# Building a Helical Binder Against a Bacterial DUF3788 Domain

The surface to be covered is the exposed face of a small sheet and the loops at its rim. It offers aromatic rings, a pair of neighboring glycines with no side chains to cover them, a cluster of lysines along one side and an acidic residue on a loop at the other. A binder must therefore satisfy greasy, positive and negative ground at once. The target is a DUF3788 domain-containing protein from bacteria, and the binder is an 89-residue helical miniprotein. Structures and outcomes alike are computed, not measured: each effect on binding is a call based on how a structure prediction model judged the interface.

Target sequence: MTEETSESPSRLLNPEPPSEAIVSAWLGKQAYSYWQRLGQWIDEHYPDVFNPEWLYGGKKHGWSLRYKKSKSFCTFVPEKNRFLLVIVFGKSEREKVDALQPNLSKPTQSAYDAAPTYTDGKWLLLEINSLSILKDVELLLSAKRKPKSVRSVF

Starting binder sequence: PENKLADALIFFLKQGLVSRDDLEDLLWKGDVVFGDSKDEDEVAEYLYRFVKKHGLESYVSKEEIKELVKEFFENDLSFEDIQDKLMKQ

The two are predicted to dock like this:
């Protein structure tokens, strides 16, 4: 059996996919509330599109919750007391985000600009720790896939 | 089903040419980026980036990586299948 590192790893390393109770306890109250809100937003705006799956990435990455169809949408990464979100943008998606940049908060603009670009895409990592960043995420995800949610007021 | 791509990566691990952390990073990021995509060229380029990063060009060419990826998808395999095999090591 491989020994866990002596430093408390921030990732979930349970033998089985974590339950919502485990995720809630790991993230803590505030981070878990953002986790729930984003999950609910995705379900509302992409009904019946995604079947999110827990993915174990070894001791380095632990458990993450992957939203995908034929291509990647986003990945929820539960760290101790932190909700991290990974979004990888292909070339056409980056062009759409470039048009959205004025509508993003400054911290999200900075994170996006600093995110490394490889042949497989631009790797944005965001800690979801405010409603402002959550709103930015909604815009960023819209660049990857047009949301289907229609509110009657429109 | 035969998983020659996994066999090659595990060979590199067993020879000490890459670490387990390197492989876990490769597989996790591949799952994150590609999802269910079976775009052979994109996946082969991704894997060949790993080959170059670790100085493994003398063991496998880009053309050989492309062939391994083609067979991998023909066998309906995924990065999760490689991770499962790695965990059994």
């Amino acid at each position: 059996m491989t020994e866990e590192t002596s430093e408390s790893p921030s990732r979930l390393l349970n033998p089985e996919p974590p339950s919502e109770a485990i995720v809630s306890a790991w993230l803590g109250k505030q981070a878990y509330s953002y986790w729930q809100r984003l999950g609910q937003w995705i379900d509302e705006h992409y009904p019946d599109v995604f079947n999110p799956e827990w993915l174990y990435g070894g001791k380095k990455h632990g458990w993450s919750l992957r939203y995908k169809k034929s291509k990647s949408f986003c990945t929820f990464v539960p760290e101790k007391n932190r909700f991290l979100l990974v979004i990888v943008f292909g070339k056409s998606e980056r062009e759409k985000v470039d048009a959205l940049q004025p509508n993003l908060s400054k911290p999200t603009q900075s994170a996006y600009d600093a995110a490394p670009t490889y042949t497989d895409g631009k790797w944005l990592l965001l800690e979801i720790n405010s409603l402002s960043i959550l709103k930015d995420v909604e815009l960023l995800l819209s660049a990857k896939r047009k949301p289907k949610s229609v509110r009657s007021v429109f | 089903p035969e998983n020659k791509l996994a066999d090659a990566l595990i060979f590199f691990l067993k020879q000490g040419l890459v670490s387990r952390d390197d492989l876990e990073d490769l597989l996790w990021k591949g799952d994150v980026v590609f999802g269910d995509s079976k775009d052979e060229d994109e996946v082969a380029e991704y894997l060949y980036r790993f080959v170059k990063k670790h100085g493994l060009e003398s063991y496998v060419s880009k053309e050989e990586i492309k062939e391994l990826v083609k067979e991998f998808f023909e066998n309906d395999l995924s990065f999760e299948d490689i991770q499962d095999k790695l965990m059994k090591q």

Helix 2 of the binder supplies most of the contacts, with help from helices 3 and 5. Each design below is compared with the incumbent, the best design so far.

## The lysine edge and the center of helix 2

The first design carries Asp25Glu/Met87Leu. In the starting binder, Asp25 on helix 2 forms a salt bridge with target Lys60 and a hydrogen bond with His61, while Met87 on helix 5 rests against target Tyr56. For this pair, the model expects binding to fall sharply, and the incumbent stays. The variant's pose is too uncertain for its contacts to be read. Glutamate keeps the charge but is longer, so a poorer fit beside Lys60 is possible; leucine's share cannot be separated.

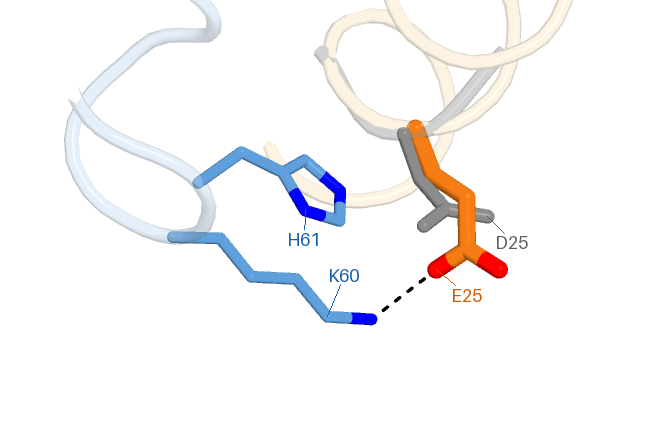
Close-up of binder mutation Asp25Glu near target Lys60 and His61, with the old side chain gray, the new one orange and the target blue. The close-ups each come from a single predicted structure, whose polar contacts are dashed; the description keeps to bonds found in a majority of the models.

The next design, Glu24Arg/Asp25Asn/Arg49Phe, changes three charged residues. Glu24 touches target Gly58 and hydrogen-bonds to the backbone of Lys59 and Lys60; Asp25 holds Lys60 and His61 as before; Arg49, on helix 3, contacts Tyr118 and pairs with Asp120. The triple variant may well bind the target much less tightly than the incumbent, which is kept. Again no reliable pose emerges. All three mutations remove a charge that suits its surroundings, a likely reason for the predicted loss.

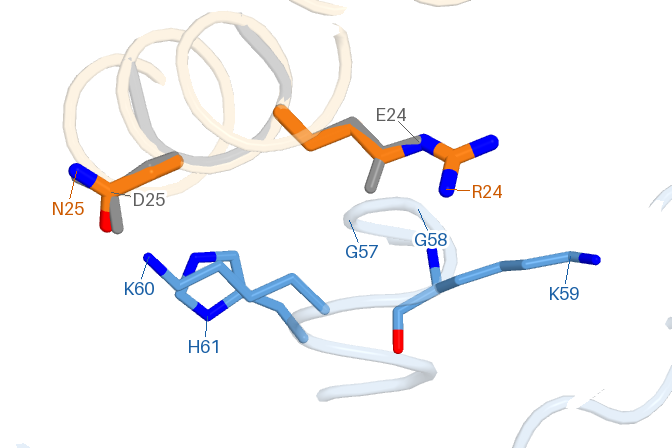
Binder mutations Glu24Arg and Asp25Asn laid onto the earlier design's pose, near target Gly57, Gly58, Lys59, Lys60 and His61.

Asp25Arg/Trp28Gln comes next. Trp28 sits mid-helix against target Leu55, Gly57 and His61 and hydrogen-bonds to Ser64; Asp25 still pairs with Lys60. Binding-wise, the variant is predicted to be severely impaired, and the incumbent remains. Its contacts cannot be assigned with confidence. Arginine would set positive charge against Lys60, and glutamine lacks tryptophan's aromatic surface; either could contribute.

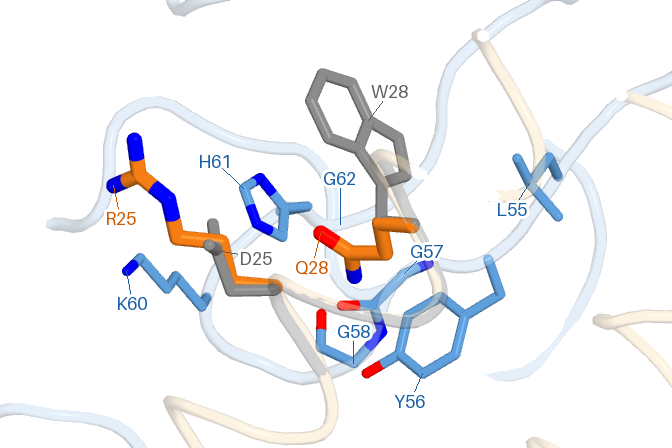
Binder mutations Trp28Gln and Asp25Arg laid onto the earlier design's pose, near target Leu55, Tyr56, Gly57, Gly58, Lys60, His61 and Gly62.

## The glycine pair and the acidic loop

Tyr46Arg/Gln83His tests two peripheral positions. Tyr46 on helix 3 only grazes target Asp120, and Gln83 on helix 5 makes similarly light contact with Tyr56, Gly57 and Gly58. It seems that this pair, placed in the incumbent, is unfavorable to predicted binding, so neither mutation is carried forward. The model settles on no dependable arrangement. Arginine has the right charge to face Asp120, so simple charge matching does not explain the result.

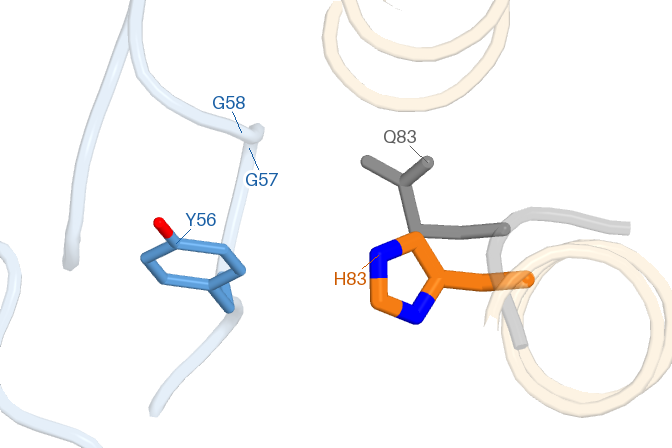
Close-up of binder mutation Gln83His beside target Tyr56, Gly57 and Gly58.

Lys29Arg is a single mutation. Lys29, on helix 2, lies against target Trp123. Taken on its own, Lys29Arg appears to favor binding in the model, and it becomes part of the incumbent. Arg29 keeps the contact with Trp123 and adds Tyr118, although a backbone hydrogen bond between binder Ser37 and target Ser70 disappears. Arginine's larger charged group probably suits this aromatic ground better than lysine's.

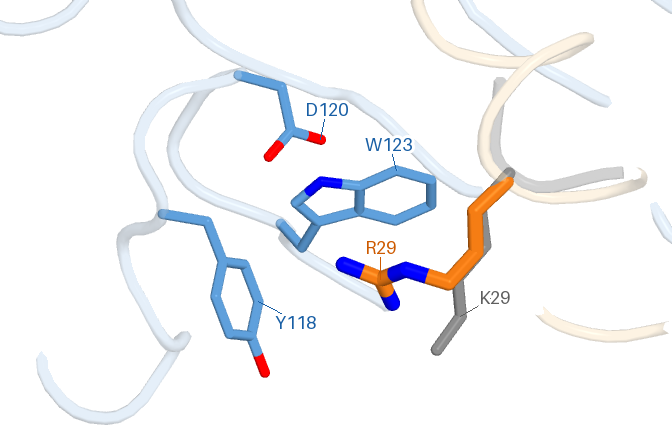
Close-up of binder mutation Lys29Arg near target Tyr118, Asp120 and Trp123.

Glu24Tyr/Asp31Glu returns to helix 2. Glu24 now touches Gly58 and Lys60 and keeps its hydrogen bonds to the backbone of Lys59 and Lys60. Asp31 contacts Leu55, and its own backbone hydrogen-bonds to Arg66. For this pair, the model expects binding to fall, and the incumbent stands. Tyr24 covers Tyr56, Gly57 and Gly58 but gives up the hydrogen bonds; Glu31 keeps its earlier contacts and gains salt bridges with Arg66 and Lys68. Elsewhere, Asp21 and Asp25 lose contact with Lys60, and Arg49 loses its salt bridge to Asp120. Those polar losses may outweigh the gains.

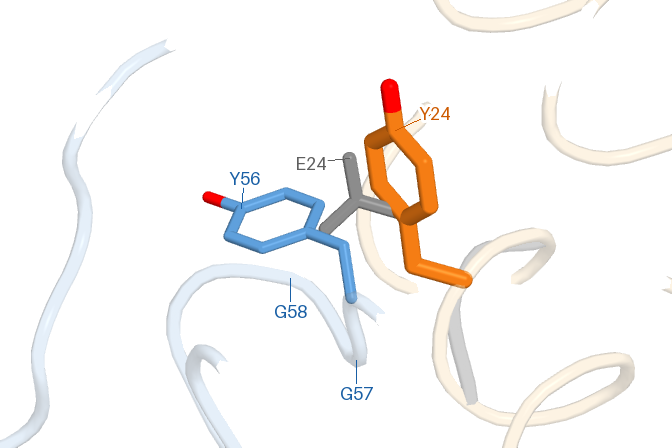
Binder mutation Glu24Tyr near target Tyr56, Gly57 and Gly58, with the old binder laid onto the new pose.

## The strand face and the far loop

In Asp31Met/Arg49Glu, the first position touches target Leu55 and bonds through its backbone to Arg66, while Arg49 forms a salt bridge with Asp120. The double variant may well bind the target far more tightly than the incumbent, whose place it takes. Met31 retains the backbone hydrogen bond but not the listed contact with Leu55; Glu49 rests on Thr119, and binder Val32 reaches Thr75. A nonpolar side chain near Leu55 is plausibly helpful, but these contacts do not account for so large a predicted gain, particularly with a salt bridge lost.

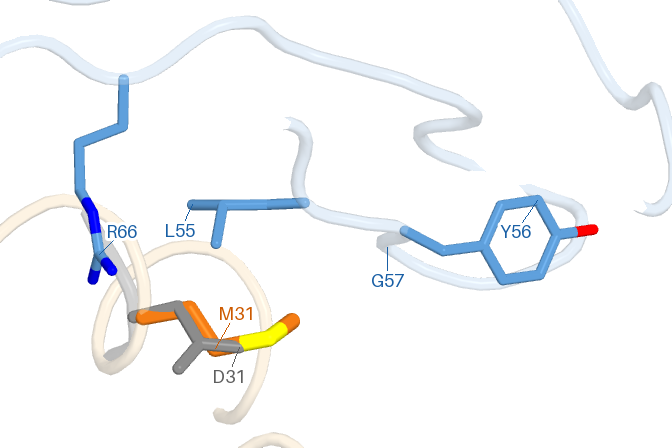
Close-up of binder mutation Asp31Met near target Leu55, Tyr56, Gly57 and Arg66.

Asp21Ser/Glu24Ile/Tyr46Phe follows. Asp21 leans on target Lys60, Glu24 touches Gly58 and hydrogen-bonds to the backbone of Lys59 and Lys60, and Tyr46 contacts Asp120. Binding-wise, the triple variant is predicted to be badly impaired, and the incumbent is retained. No trustworthy pose is available. Two acids vanish beside the target's lysines, which may be part of the cause.

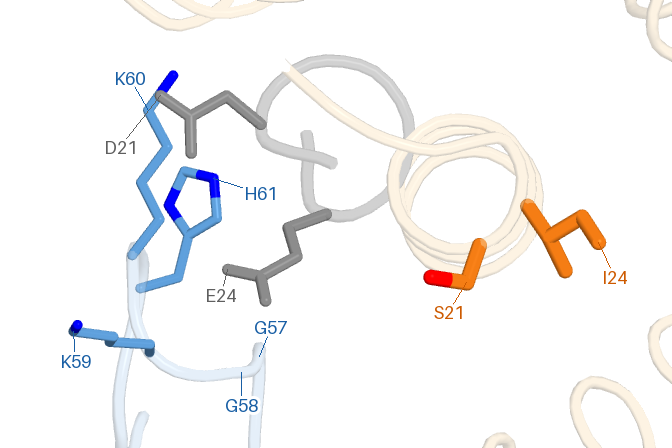
Binder mutations Glu24Ile and Asp21Ser laid onto the earlier design's pose, near target Gly57, Gly58, Lys59, Lys60 and His61.

Trp28Tyr/Tyr46Met alters the center of helix 2 and the edge of helix 3. Trp28 covers Gly57, His61 and Trp123 and hydrogen-bonds to Ser64; Tyr46 touches Asp120. It seems that this pair, placed in the incumbent, is favorable to predicted binding, and both mutations are carried forward. Tyr28 contacts Leu55, His61, Ser64 and Trp123 and keeps the hydrogen bond to Ser64, while Met46 only skims Thr119 and Asp120. Glu49 gains Tyr118 and a hydrogen bond to the backbone of Thr119, and Phe34 gains Asp120; Val32 loses Thr75, and Asp36 loses Lys68. Tyrosine probably suits the site by being aromatic and polar at once.

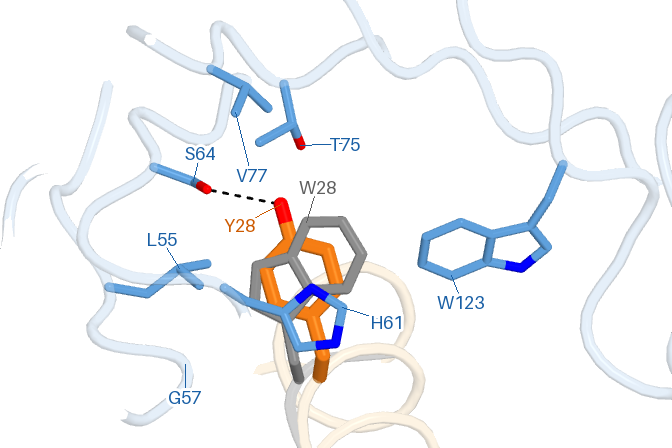
Close-up of binder mutation Trp28Tyr near target Leu55, Gly57, His61, Ser64, Thr75, Val77 and Trp123.

## Helices 2 and 5 over the glycines

Glu24Tyr/Gln83Leu/Met87Glu reshapes the cover over the glycine pair. Glu24 touches Gly58 and hydrogen-bonds to the backbone of Lys59 and Lys60, Gln83 lightly meets Tyr56, Gly57 and Gly58, and Met87 rests on Tyr56. Taken together, the three mutations appear to favor binding in the model, and the variant becomes the incumbent. Tyr24 contacts Ser6, Gly58 and Lys60; Leu83 sits firmly on Tyr56 and both glycines; Glu87 touches Gly58 and hydrogen-bonds to the backbone of Lys59. Asp25 loses some contact with Lys60. Glu87 may replace part of the polar bonding that Glu24 gave up.

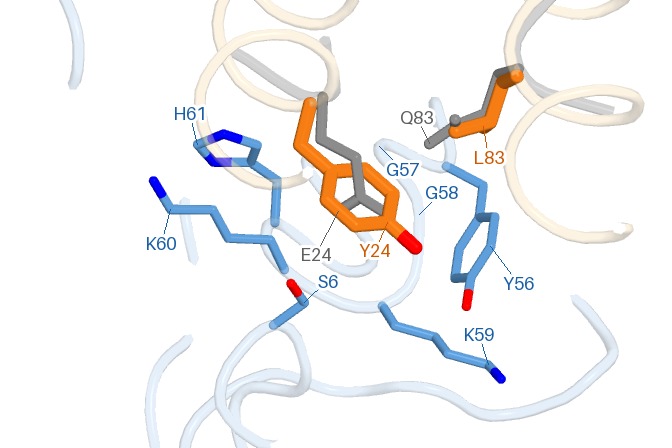
Close-up of binder mutations Glu24Tyr and Gln83Leu near target Ser6, Tyr56, Gly57, Gly58, Lys59, Lys60 and His61.

Met31Tyr/Met46Arg changes two methionines. Met31 touches Leu55 and its backbone hydrogen-bonds to Arg66; Met46 barely meets Thr119 and Asp120. For this pair, the model expects binding to fall steeply, and the incumbent is unchanged. The new contacts cannot be read reliably. Tyrosine is bulkier and more polar than methionine, so it may fit poorly by Leu55, though arginine's effect is not isolated.

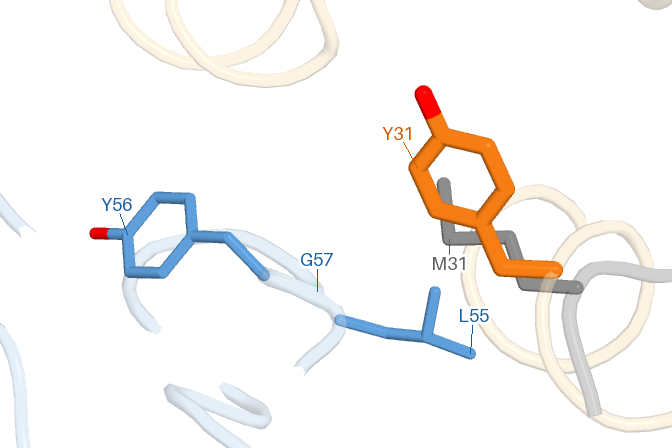
Close-up of binder mutation Met31Tyr near target Leu55, Tyr56 and Gly57.

Ser19Ala/Tyr24Ile/Met46Ile combines a loop residue without steady target contact, the tyrosine over Ser6, Gly58 and Lys60, and the lightly placed Met46. The variant may well bind the target much less tightly than the incumbent, which stays. Its pose is not settled. Isoleucine has no aromatic ring to spread over Gly58 and Lys60, one possible reason.

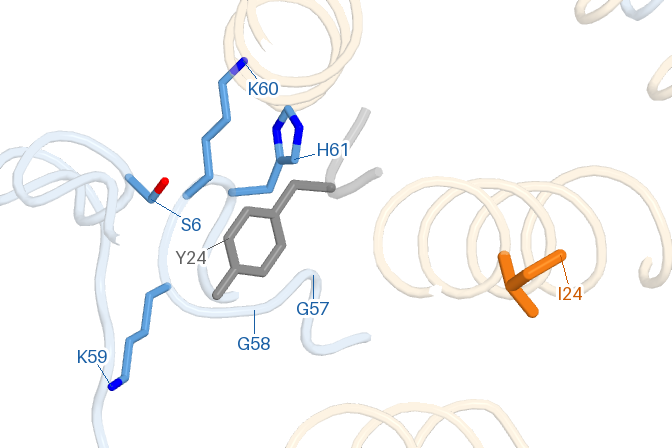
Binder mutation Tyr24Ile laid onto the earlier design's pose, near target Ser6, Gly57, Gly58, Lys59, Lys60 and His61.

## From the central tyrosine to the rim

Tyr28Lys/Glu49Pro/Glu87Lys touches three helices. Tyr28 contacts Leu55, His61, Ser64 and Trp123 and hydrogen-bonds to Ser64. Glu49 contacts Tyr118 and Thr119 and hydrogen-bonds to the latter's backbone, despite lying near the like-charged Asp120. Glu87 touches Gly58 and bonds to the backbone of Lys59. Binding-wise, the variant is predicted to be heavily impaired, and the incumbent persists. No firm pose is found. Lysine lacks tyrosine's ring at position 28 and adds positive charge near Lys59 at position 87, so either change could hurt.

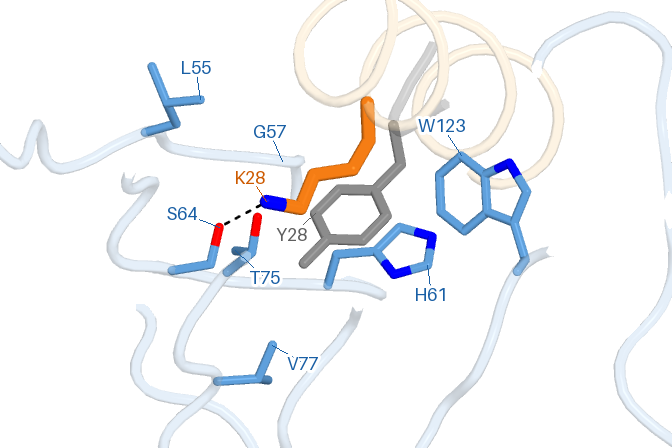
Close-up of binder mutation Tyr28Lys near target Leu55, Gly57, His61, Ser64, Thr75, Val77 and Trp123.

Tyr28Trp/Glu49Arg restores two starting residues in the newer context, replacing the same Tyr28 and Glu49 contacts. It seems that this pair, placed in the incumbent, is unfavorable to predicted binding, and it is set aside. Trp28 meets His61, Ser64, Thr75 and Trp123 but loses Leu55 and the hydrogen bond to Ser64. Arg49 touches only Thr119, which Glu45 also reaches, and Phe34 leaves Asp120. The lost hydrogen bonds are a plausible cause.

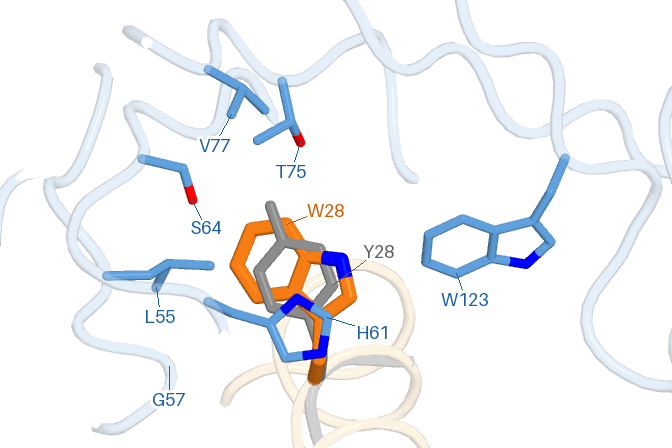
Close-up of binder mutation Tyr28Trp near target Leu55, Gly57, His61, Ser64, Thr75, Val77 and Trp123.

Arg29Tyr/Ser37Asp replaces an arginine that contacts Tyr118 and Trp123 and pairs with Asp120, plus a loop serine that hydrogen-bonds to Lys68. Taken together, these mutations appear to disfavor binding strongly in the model, and the incumbent holds its place. Tyr29 still contacts Tyr118, Asp120 and Trp123 and hydrogen-bonds to Asp120; Asp37 meets Ser70, including a backbone-to-backbone hydrogen bond. Tyr24 and Asp21 lose Lys60, and Tyr28 trades Trp123 for Gly57. Losing arginine's positive charge opposite Asp120 may matter.

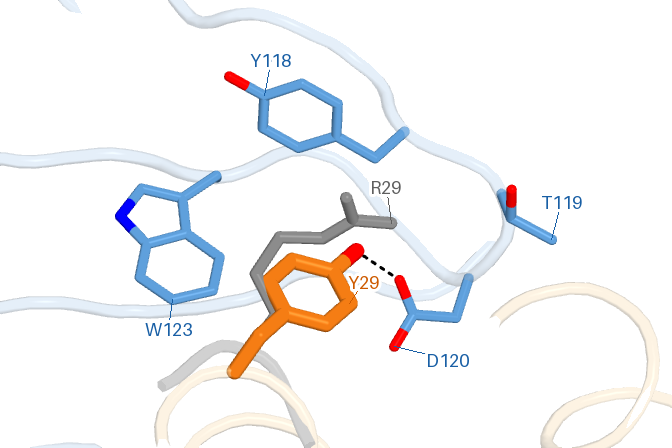
Close-up of binder mutation Arg29Tyr near target Tyr118, Thr119, Asp120 and Trp123.

Glu45Asp/Leu83Val trims two side chains. Glu45 only brushes Thr119, while Leu83 covers Tyr56, Gly57 and Gly58. For this pair, the model expects binding to hold about level, and the incumbent is kept. Asp45 still brushes Thr119, and Val83 touches its three neighbors more lightly, while Met31 gains Tyr56 and Gly57. Those gains may offset the smaller side chain at position 83.

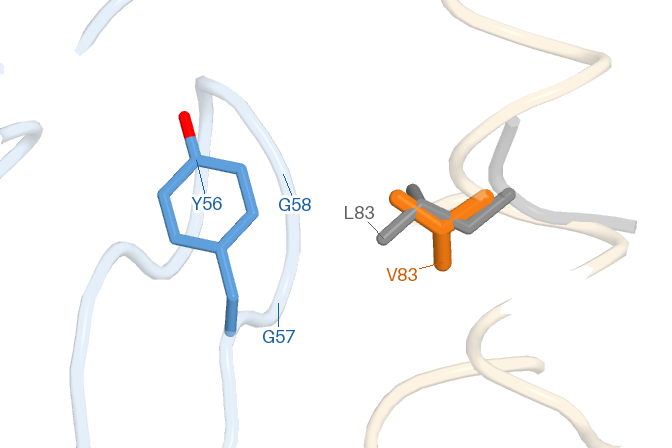
Close-up of binder mutation Leu83Val near target Tyr56, Gly57 and Gly58.

## The complete interface

The best design overall is the one that gained Glu24Tyr/Gln83Leu/Met87Glu on top of Lys29Arg, Asp31Met/Arg49Glu and Trp28Tyr/Tyr46Met. It is predicted to bind far better than the starting binder, with a confidently modelled interface.

Final binder sequence: PENKLADALIFFLKQGLVSRDDLYDLLYRGMVVFGDSKDEDEVAEMLYEFVKKHGLESYVSKEEIKELVKEFFENDLSFEDILDKLEKQ

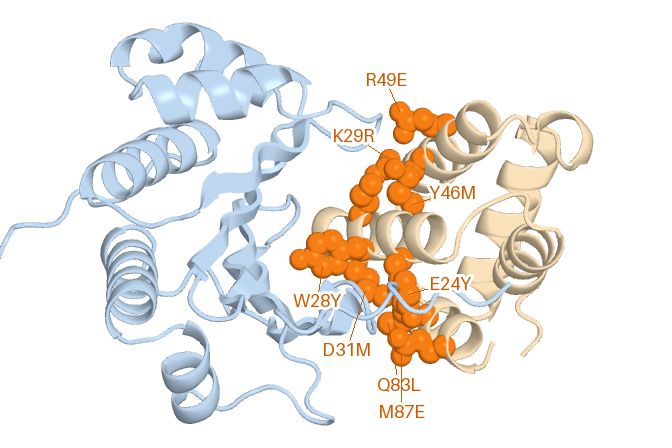
The whole final complex, with the target pale blue, the binder pale orange and the side chains that differ from the start shown as orange spheres.

## What this target wants from a binder

The predictions favor a helix 2 that reads the surface residue by residue. Position 28 wants an aromatic side chain, with tyrosine preferred over tryptophan in the later context; glutamine and lysine appear only in losing combinations. Position 29 favors arginine, the one gain isolated by a single mutation. Position 31 seems to suit methionine near Leu55, better than acids or tyrosine, though always in company with other changes.

By the lysines, aspartate at position 25 is the safe choice: glutamate, asparagine and arginine all sit in strongly losing variants. Position 24 depends on context, since tyrosine loses in one combination and wins in another that also brings Leu83 and Glu87; isoleucine and arginine fare badly. Over the glycines, position 83 accepts a nonpolar leucine or valine, and position 87 favors glutamate, with lysine best avoided.

Near Asp120, glutamate at position 49 does better than charge alone would suggest, and position 46 tolerates methionine but no other replacement tried. Most of these lessons come from combined mutations, so they are leads to test singly, not settled rules.